Tuning a minibinder against an archaeal HTH bat-type protein

The surface that this binder covers is a mostly helical patch on an HTH bat-type domain-containing protein from Archaea. Leucine, isoleucine and valine side chains give it a greasy middle, bordered by glutamate, glutamine and arginine. The binder, 67 residues long, lays its first and third helices across it.

Target sequence: MREVRVRYSGAQLMRTDFKELLDICERITLMGTIWRDNEEGFLRQIFEIRMMEGQVIDSINDVHFMQIEDVLSVREEKGRVIHTAVVRNYHELGLIGGVIETAVVVPGSCIGRSEAVVIIRGSPEGCKQMVEGLRLWREPNSISVVDSTPEDMDYFTKDLTDARITAFAAAWKMGYYENPRKSSPTEIASSIGISRVTLTGHLRSIENHLASLMAKRLNL

Starting binder: MSRKESYISVLESLIRNILESSPNGLSSESRDRLYEVLENFRRSGDSSPSAFKEAIFELFEIKRENQ

In silico complex, binder last:
Amino acid sequence: MREVRVRYSGAQLMRTDFKELLDICERITLMGTIWRDNEEGFLRQIFEIRMMEGQVIDSINDVHFMQIEDVLSVREEKGRVIHTAVVRNYHELGLIGGVIETAVVVPGSCIGRSEAVVIIRGSPEGCKQMVEGLRLWREPNSISVVDSTPEDMDYFTKDLTDARITAFAAAWKMGYYENPRKSSPTEIASSIGISRVTLTGHLRSIENHLASLMAKRLNL
Amino acid sequence: MSRKESYISVLESLIRNILESSPNGLSSESRDRLYEVLENFRRSGDSSPSAFKEAIFELFEIKRENQ
Repeated sequence: MREVRVRYSGAQLMRTDFKELLDICERITLMGTIWRDNEEGFLRQIFEIRMMEGQVIDSINDVHFMQIEDVLSVREEKGRVIHTAVVRNYHELGLIGGVIETAVVVPGSCIGRSEAVVIIRGSPEGCKQMVEGLRLWREPNSISVVDSTPEDMDYFTKDLTDARITAFAAAWKMGYYENPRKSSPTEIASSIGISRVTLTGHLRSIENHLASLMAKRLNL
Repeated sequence: MSRKESYISVLESLIRNILESSPNGLSSESRDRLYEVLENFRRSGDSSPSAFKEAIFELFEIKRENQ
């Protein structure tokens, strides 16, 4: 398993369409990728978004490649508002990355006003292909190879099928994980065209996987 | 926008990036090769991720040859 870190400077980013984003937020950090919609051309991702002073989260919808689907939490840190949000990401880099099967962009990857750091993990060939795709988009400021660590791992999508991710995303958006719950397994299964038994199996599988990841982060 | 239309849009964007980033410009032959990659993808009827990936790496090879 190889890890590659690709860096762009803030000056480079301000000459790209990421300027639209960075006029609104100080930093956006990938927390995970839920879904790739090949028909509509977007990634559904969870981002932590640190807002510029005086900016509101709805302004992210003015960025031509971003759409807020849901805001999961809001907090304040040192006078800055930080949102954790579900976002549809239509950026061309998502489409380029989506055809590289043996490497992924992992949680902790970020875009900020001083730099972007794209953290890629996978096979040596997959990492090479990701880097080549990035270089076609824009030549990076630097590229470095580092050892992969277990605690930096995001395996949400590596170990999961699209069907399991779809079930979880549907459950999440229909309020299944809210208290009190706003949907039933039957309703969720119908919405994505599968049986209730299959849905329950998918949700249990993802819940066990996520619990295992949390246990590792807590050293349990 | 359909998947094929999205892939075409990305290939067009990448070609533009290559043309803009070439410090000495590209030969008319190399420029024609870039657009040939796009046209072959457009004509092929194959809109699979594999076909898109092949087109991307063809663009990369053309760019690398001109460094």

All structures and outcomes here are a structural model's predictions, plausible but never checked by measurement.

At the start, the binder's Val10, Leu14 and Ile18 in helix 1 and Phe52, Ile56 and Phe60 in helix 3 cover the target's Leu95, Ile96, Val99 and Leu136. The binder's Ser13, Asn17, Lys53 and Lys63 add hydrogen bonds. Each trial makes one swap in the reference, meaning the best design so far, and is compared with it.

The first trial, F52W, is predicted to destabilize the complex severely. The binder's Phe52 rests against the target's Leu95 and Val99, but with tryptophan the model finds no reliable way to place the binder. The larger double ring may not fit the available space.

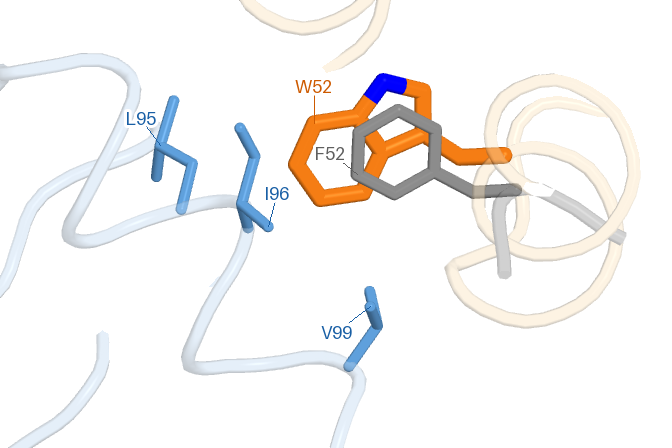
F52W beside the target's Leu95, Ile96 and Val99, with the old side chain gray, the new one orange and target residues blue. Throughout, dashed lines are the polar contacts of just the one model drawn; some don't hold up in repeat predictions, and the text doesn't count them.

F57I comes out behind in the prediction. In helix 3, Phe57 lies on the target's Gln129 and Glu132, whereas isoleucine only grazes Gln129. The binder's Leu14 gains contact with the target's Trp137, but its Arg64 ends up near the target's Lys128, a like charge. A flat ring probably covers the carbon stems of these polar residues better than a short, branched chain.

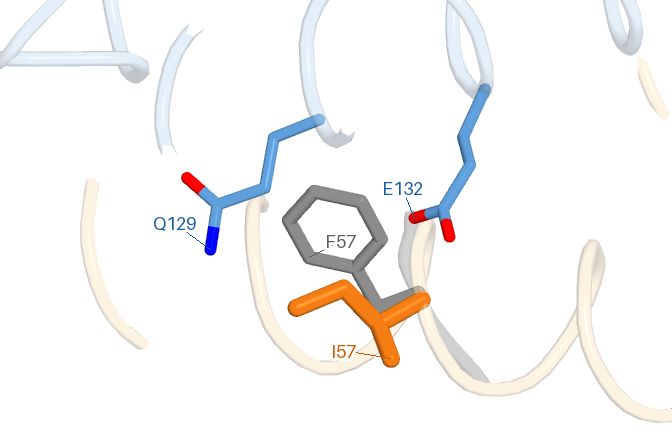
F57I with the target's Gln129 and Glu132.

With L59V, the binder is far less likely to bind, by the model. Leu59 in helix 3 only brushes the target's Leu136, yet the valine version has no dependable placement. So faint a contact does not explain the result; leucine may instead support the binder's own fold.

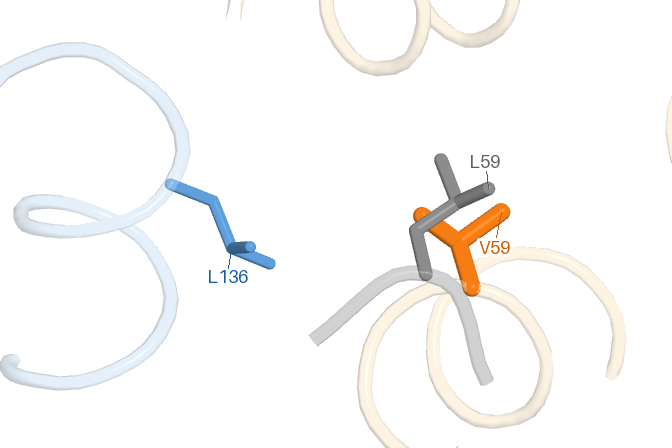
L59V with the target's Leu136.

The predicted effect of L14V is strongly negative. Leu14 reaches from helix 1 to the target's Ile96 and Leu136, and with valine the model cannot settle on a bound arrangement. Valine is also greasy but is shorter, so it probably leaves a gap in the middle of the interface.

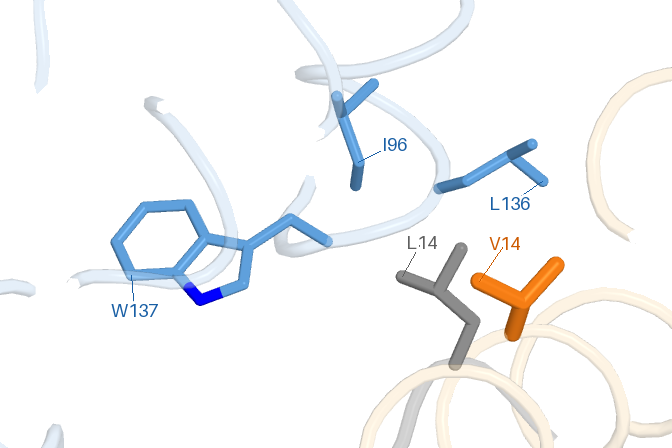
L14V with the target's Ile96, Leu136 and Trp137.

I56L is predicted to stabilize the complex, and this design becomes the reference. Both side chains pack against the target's Ile96, while the binder's Phe52 loses its contact with the target's Leu95. The contacts offer no clear reason for the gain. Leucine branches farther from the backbone than isoleucine and generally suits a helix better, which may help here.

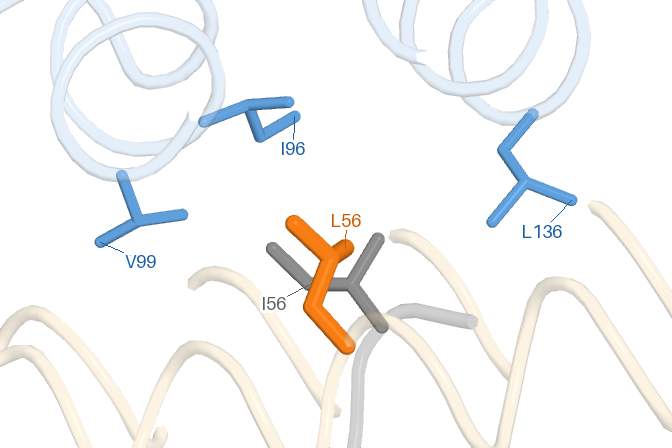
I56L with the target's Ile96, Val99 and Leu136.

F57Y falls far behind in the prediction. Tyrosine keeps the phenylalanine's packing on the target's Gln129 and adds a hydrogen bond to it, so the contacts do not account for the loss. The hydroxyl may be awkward to accommodate, or costly to strip of water. An extra hydrogen bond is no guarantee of progress.

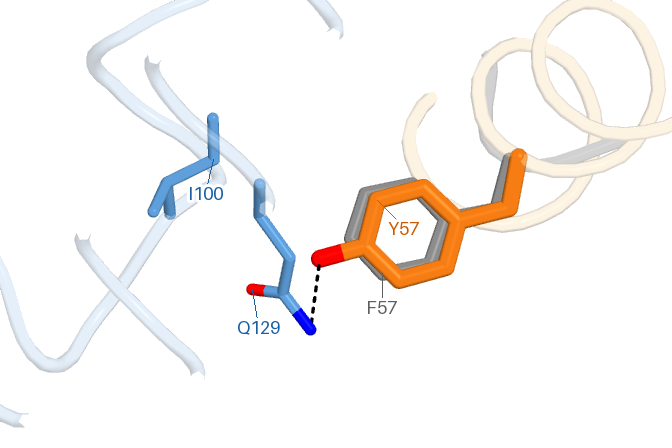
F57Y with the target's Ile100 and Gln129.

S6D leaves the prediction about where it was, and the reference stays. Serine and aspartate alike just skim the target's Leu95 from helix 1, though the binder's Leu56 loses contact with the target's Ile96. Position 6 is probably exposed enough for water to accommodate the charge.

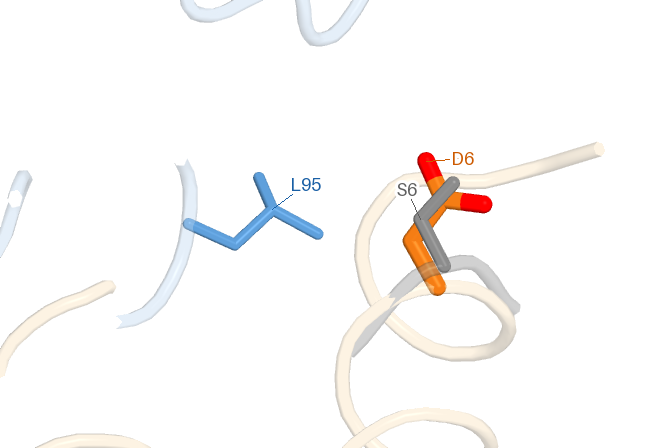
S6D with the target's Leu95.

For V10F, the predicted effect is negative. Phenylalanine touches the same target residues as valine: Glu92, Leu95 and Ile96. The binder's Tyr7 and Phe52 gain contact with the target's Leu95, but Ser13 loses its hydrogen bond to the target's Glu92, and Leu14 and Leu56 come off the target's Ile96. The bulky ring seems to prop its neighbors away from the surface.

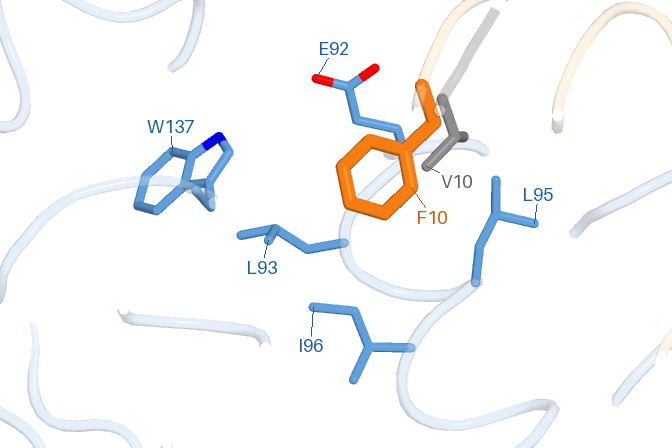
V10F with the target's Glu92, Leu93, Leu95, Ile96 and Trp137.

V10P also makes binding less likely, by the model. Proline keeps the target's Glu92 and Leu95 but misses Ile96. New contacts from the binder's Tyr7, Phe52 and Phe60, to the target's Leu95, Ile96 and Gln129 respectively, do not make up the difference. Proline lacks a backbone NH and may distort helix 1, so valine appears to suit this spot better than either replacement.

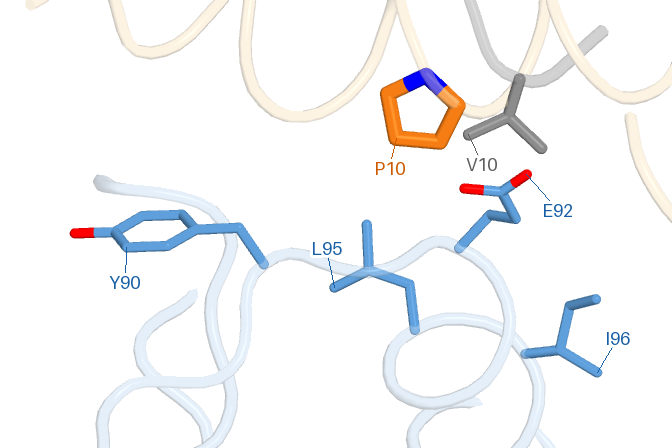
V10P with the target's Tyr90, Glu92, Leu95 and Ile96.

F52I is predicted to destabilize the complex greatly. In the reference, Phe52 sits on the target's Val99; with isoleucine, no trustworthy complex emerges. Since the larger tryptophan also fared badly, the position seems to need a particular shape as well as a greasy side chain.

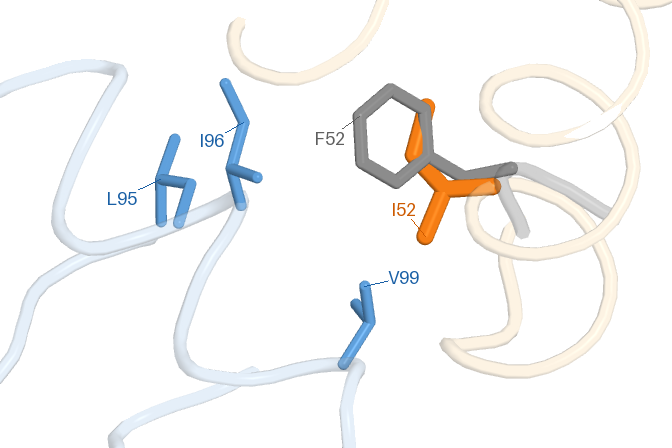
F52I with the target's Leu95, Ile96 and Val99.

F60V comes out ahead in the prediction and joins I56L in the reference. Phe60 in helix 3 packs against the target's Glu132, Gly133 and Leu136. Valine gives up Gly133 but keeps the others, and the binder's Leu59 now packs against that same Leu136. The smaller side chain may let helix 3 settle more snugly onto the target.

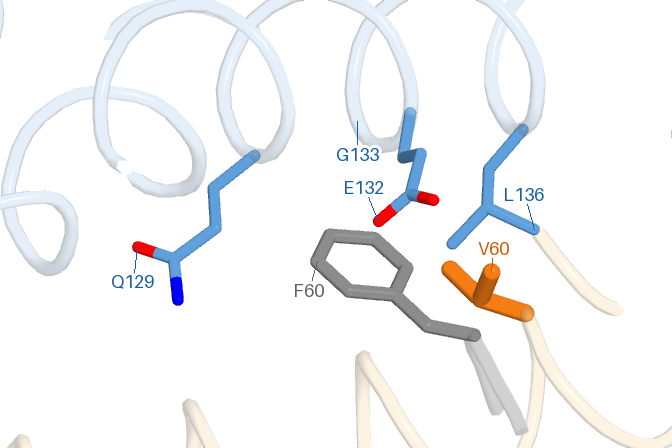
F60V with the target's Gln129, Glu132, Gly133 and Leu136.

N17F makes the design much less likely to bind, by the model. From helix 1, Asn17 hydrogen-bonds to the target's Arg138 and to the backbone of its Trp137. Phenylalanine can form neither bond, and the binder's placement becomes uncertain. This edge of the patch probably needs a compact polar partner.

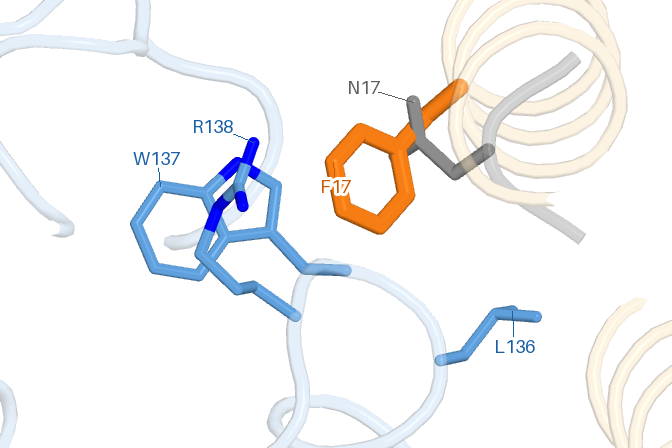
N17F with the target's Leu136, Trp137 and Arg138.

Q67E has essentially no predicted effect and is not kept. Neither residue holds a lasting contact with the target from the binder's terminal loop. The binder's Lys63 loses its hydrogen bond to the backbone of the target's Arg135, which suggests that this bond alone is dispensable.

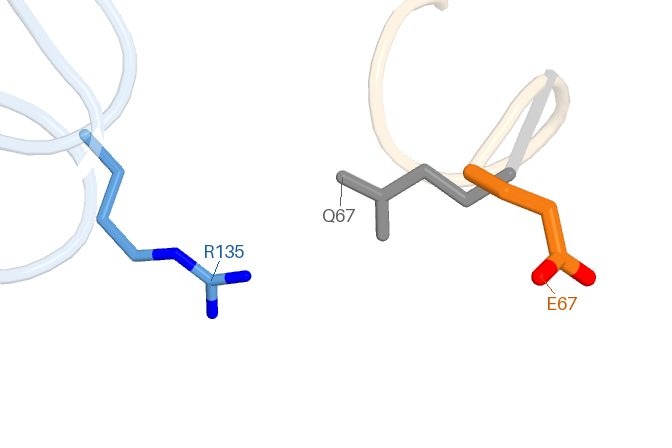
Q67E with the target's Arg135.

S9M comes out level in the prediction, so serine stays. Position 9 is in helix 1, but neither side chain steadily engages the target. The binder's Arg3 picks up a contact with the target's Asn38, to no evident benefit.

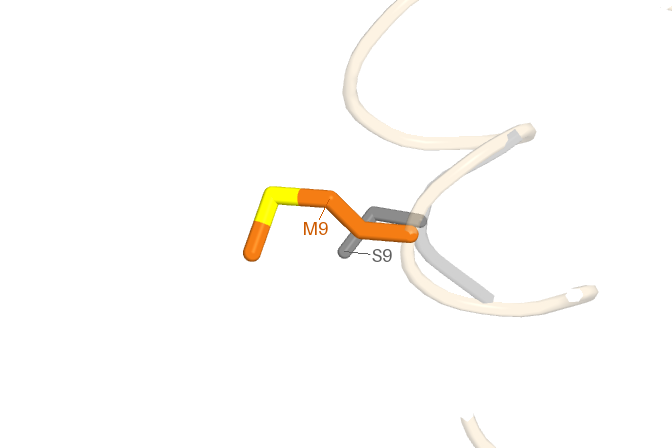
S9M, with no target residue close enough to be drawn.

With E61A, the design is about as likely to bind as before, by the model, and the reference is unchanged. Neither glutamate nor alanine has a steady target contact from this spot in helix 3, so the lost charge presumably matters little to the interface.

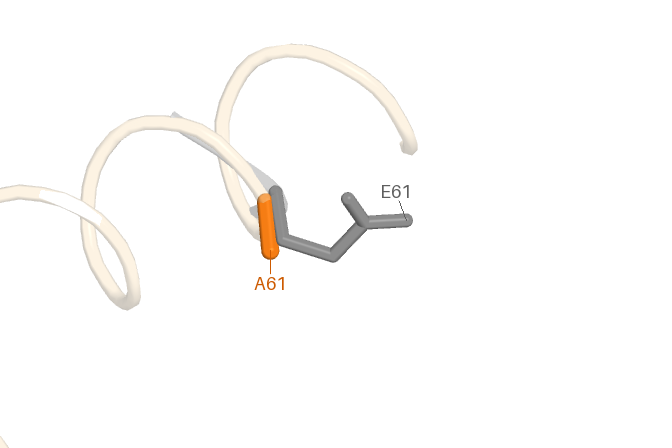
E61A, with no target residue near enough to be shown.

The predicted effect of R64H is neutral, and it is not carried forward. Arg64 in helix 3 forms a salt bridge with the target's Glu132. Histidine makes a hydrogen bond there instead, while the binder's Lys63 gains a salt bridge to the target's Glu139. These polar pairings may roughly offset one another.

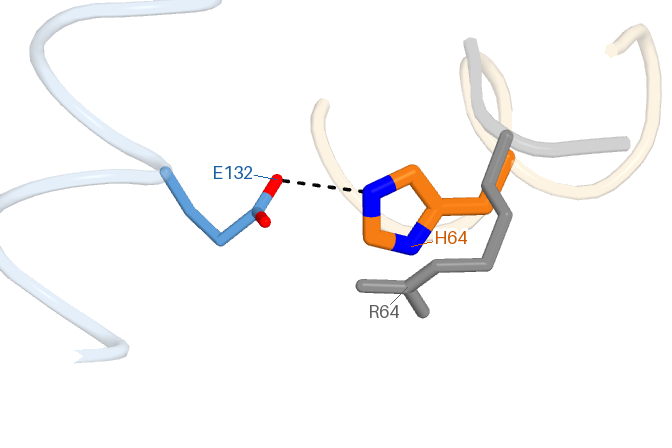
R64H with the target's Glu132.

K63M is predicted to destabilize the complex. Lys63 in helix 3 hydrogen-bonds to the backbone of the target's Arg135, whereas methionine merely grazes the target's Leu136, and the binder's Ile18 loses its hold on that leucine. Q67E shed the same hydrogen bond without penalty, so the cause may lie more in the lost packing or the missing positive charge.

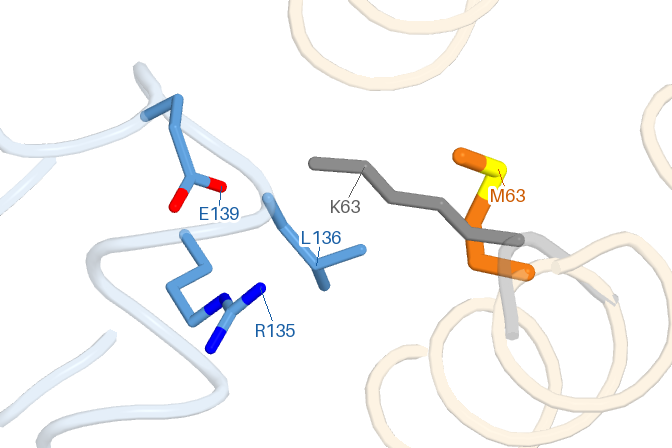
K63M with the target's Arg135, Leu136 and Glu139.

F52Y lands far behind the reference in the prediction. Tyrosine still packs on the target's Val99 and the binder's Arg3 gains contact with the target's Asn38, but the binder's Leu59 slips off the target's Leu136. A hydroxyl may be unwelcome in these greasy surroundings. Together with tryptophan and isoleucine, this points to a close fit around phenylalanine.

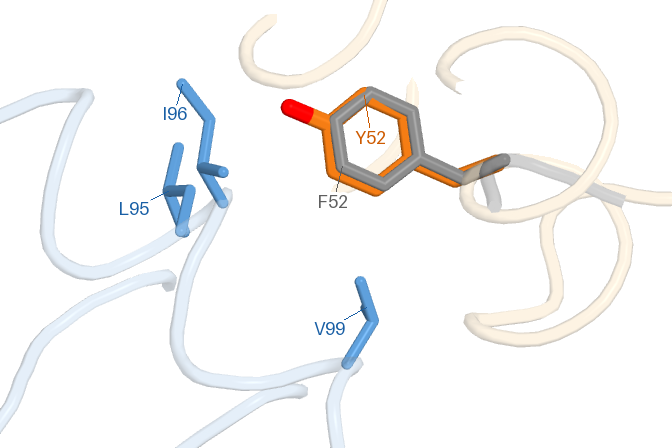
F52Y with the target's Leu95, Ile96 and Val99.

The best design overall is I56L+F60V. It comes out far ahead of the start in the prediction, and the model is confident of its interface.

Final binder: MSRKESYISVLESLIRNILESSPNGLSSESRDRLYEVLENFRRSGDSSPSAFKEALFELVEIKRENQ

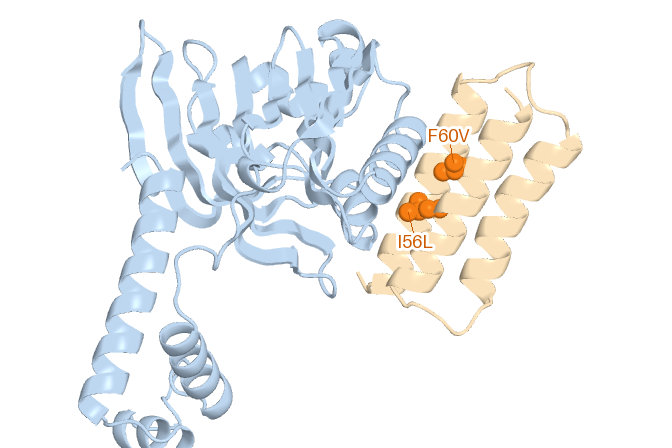
The whole final complex, with the target pale blue, the binder pale orange and the side chains that differ from the start as orange spheres.

For this target, the predictions favor greasy side chains of well-matched size over Leu95, Ile96, Val99 and Leu136. On the binder, that means a compact valine at 10 and leucines at 14 and 56, both of which reach the target's Ile96 and Leu136 in the final design. Leu59 and a small valine at 60 join Ile18 around the target's Leu136. Phenylalanine is preferred to every alternative tried at 52, on the target's Val99, and at 57, on its Gln129 and Glu132.

Around the rim, the predictions favor polar partners: Asn17 for the target's Trp137 backbone and Arg138, and Lys63 near its Arg135. The binder's Ser13 and Lys53 keep hydrogen bonds to the target's Glu92 and Gln129, though neither was swapped. Arginine or histidine serves at 64, and positions 6, 9, 61 and 67 tolerate the swaps tried. What the model suggests avoiding is shortening the leucines at 14 and 59, placing a bulky ring or proline at 10, adding hydroxyls to the rings at 52 and 57, and making 17 or 63 greasy.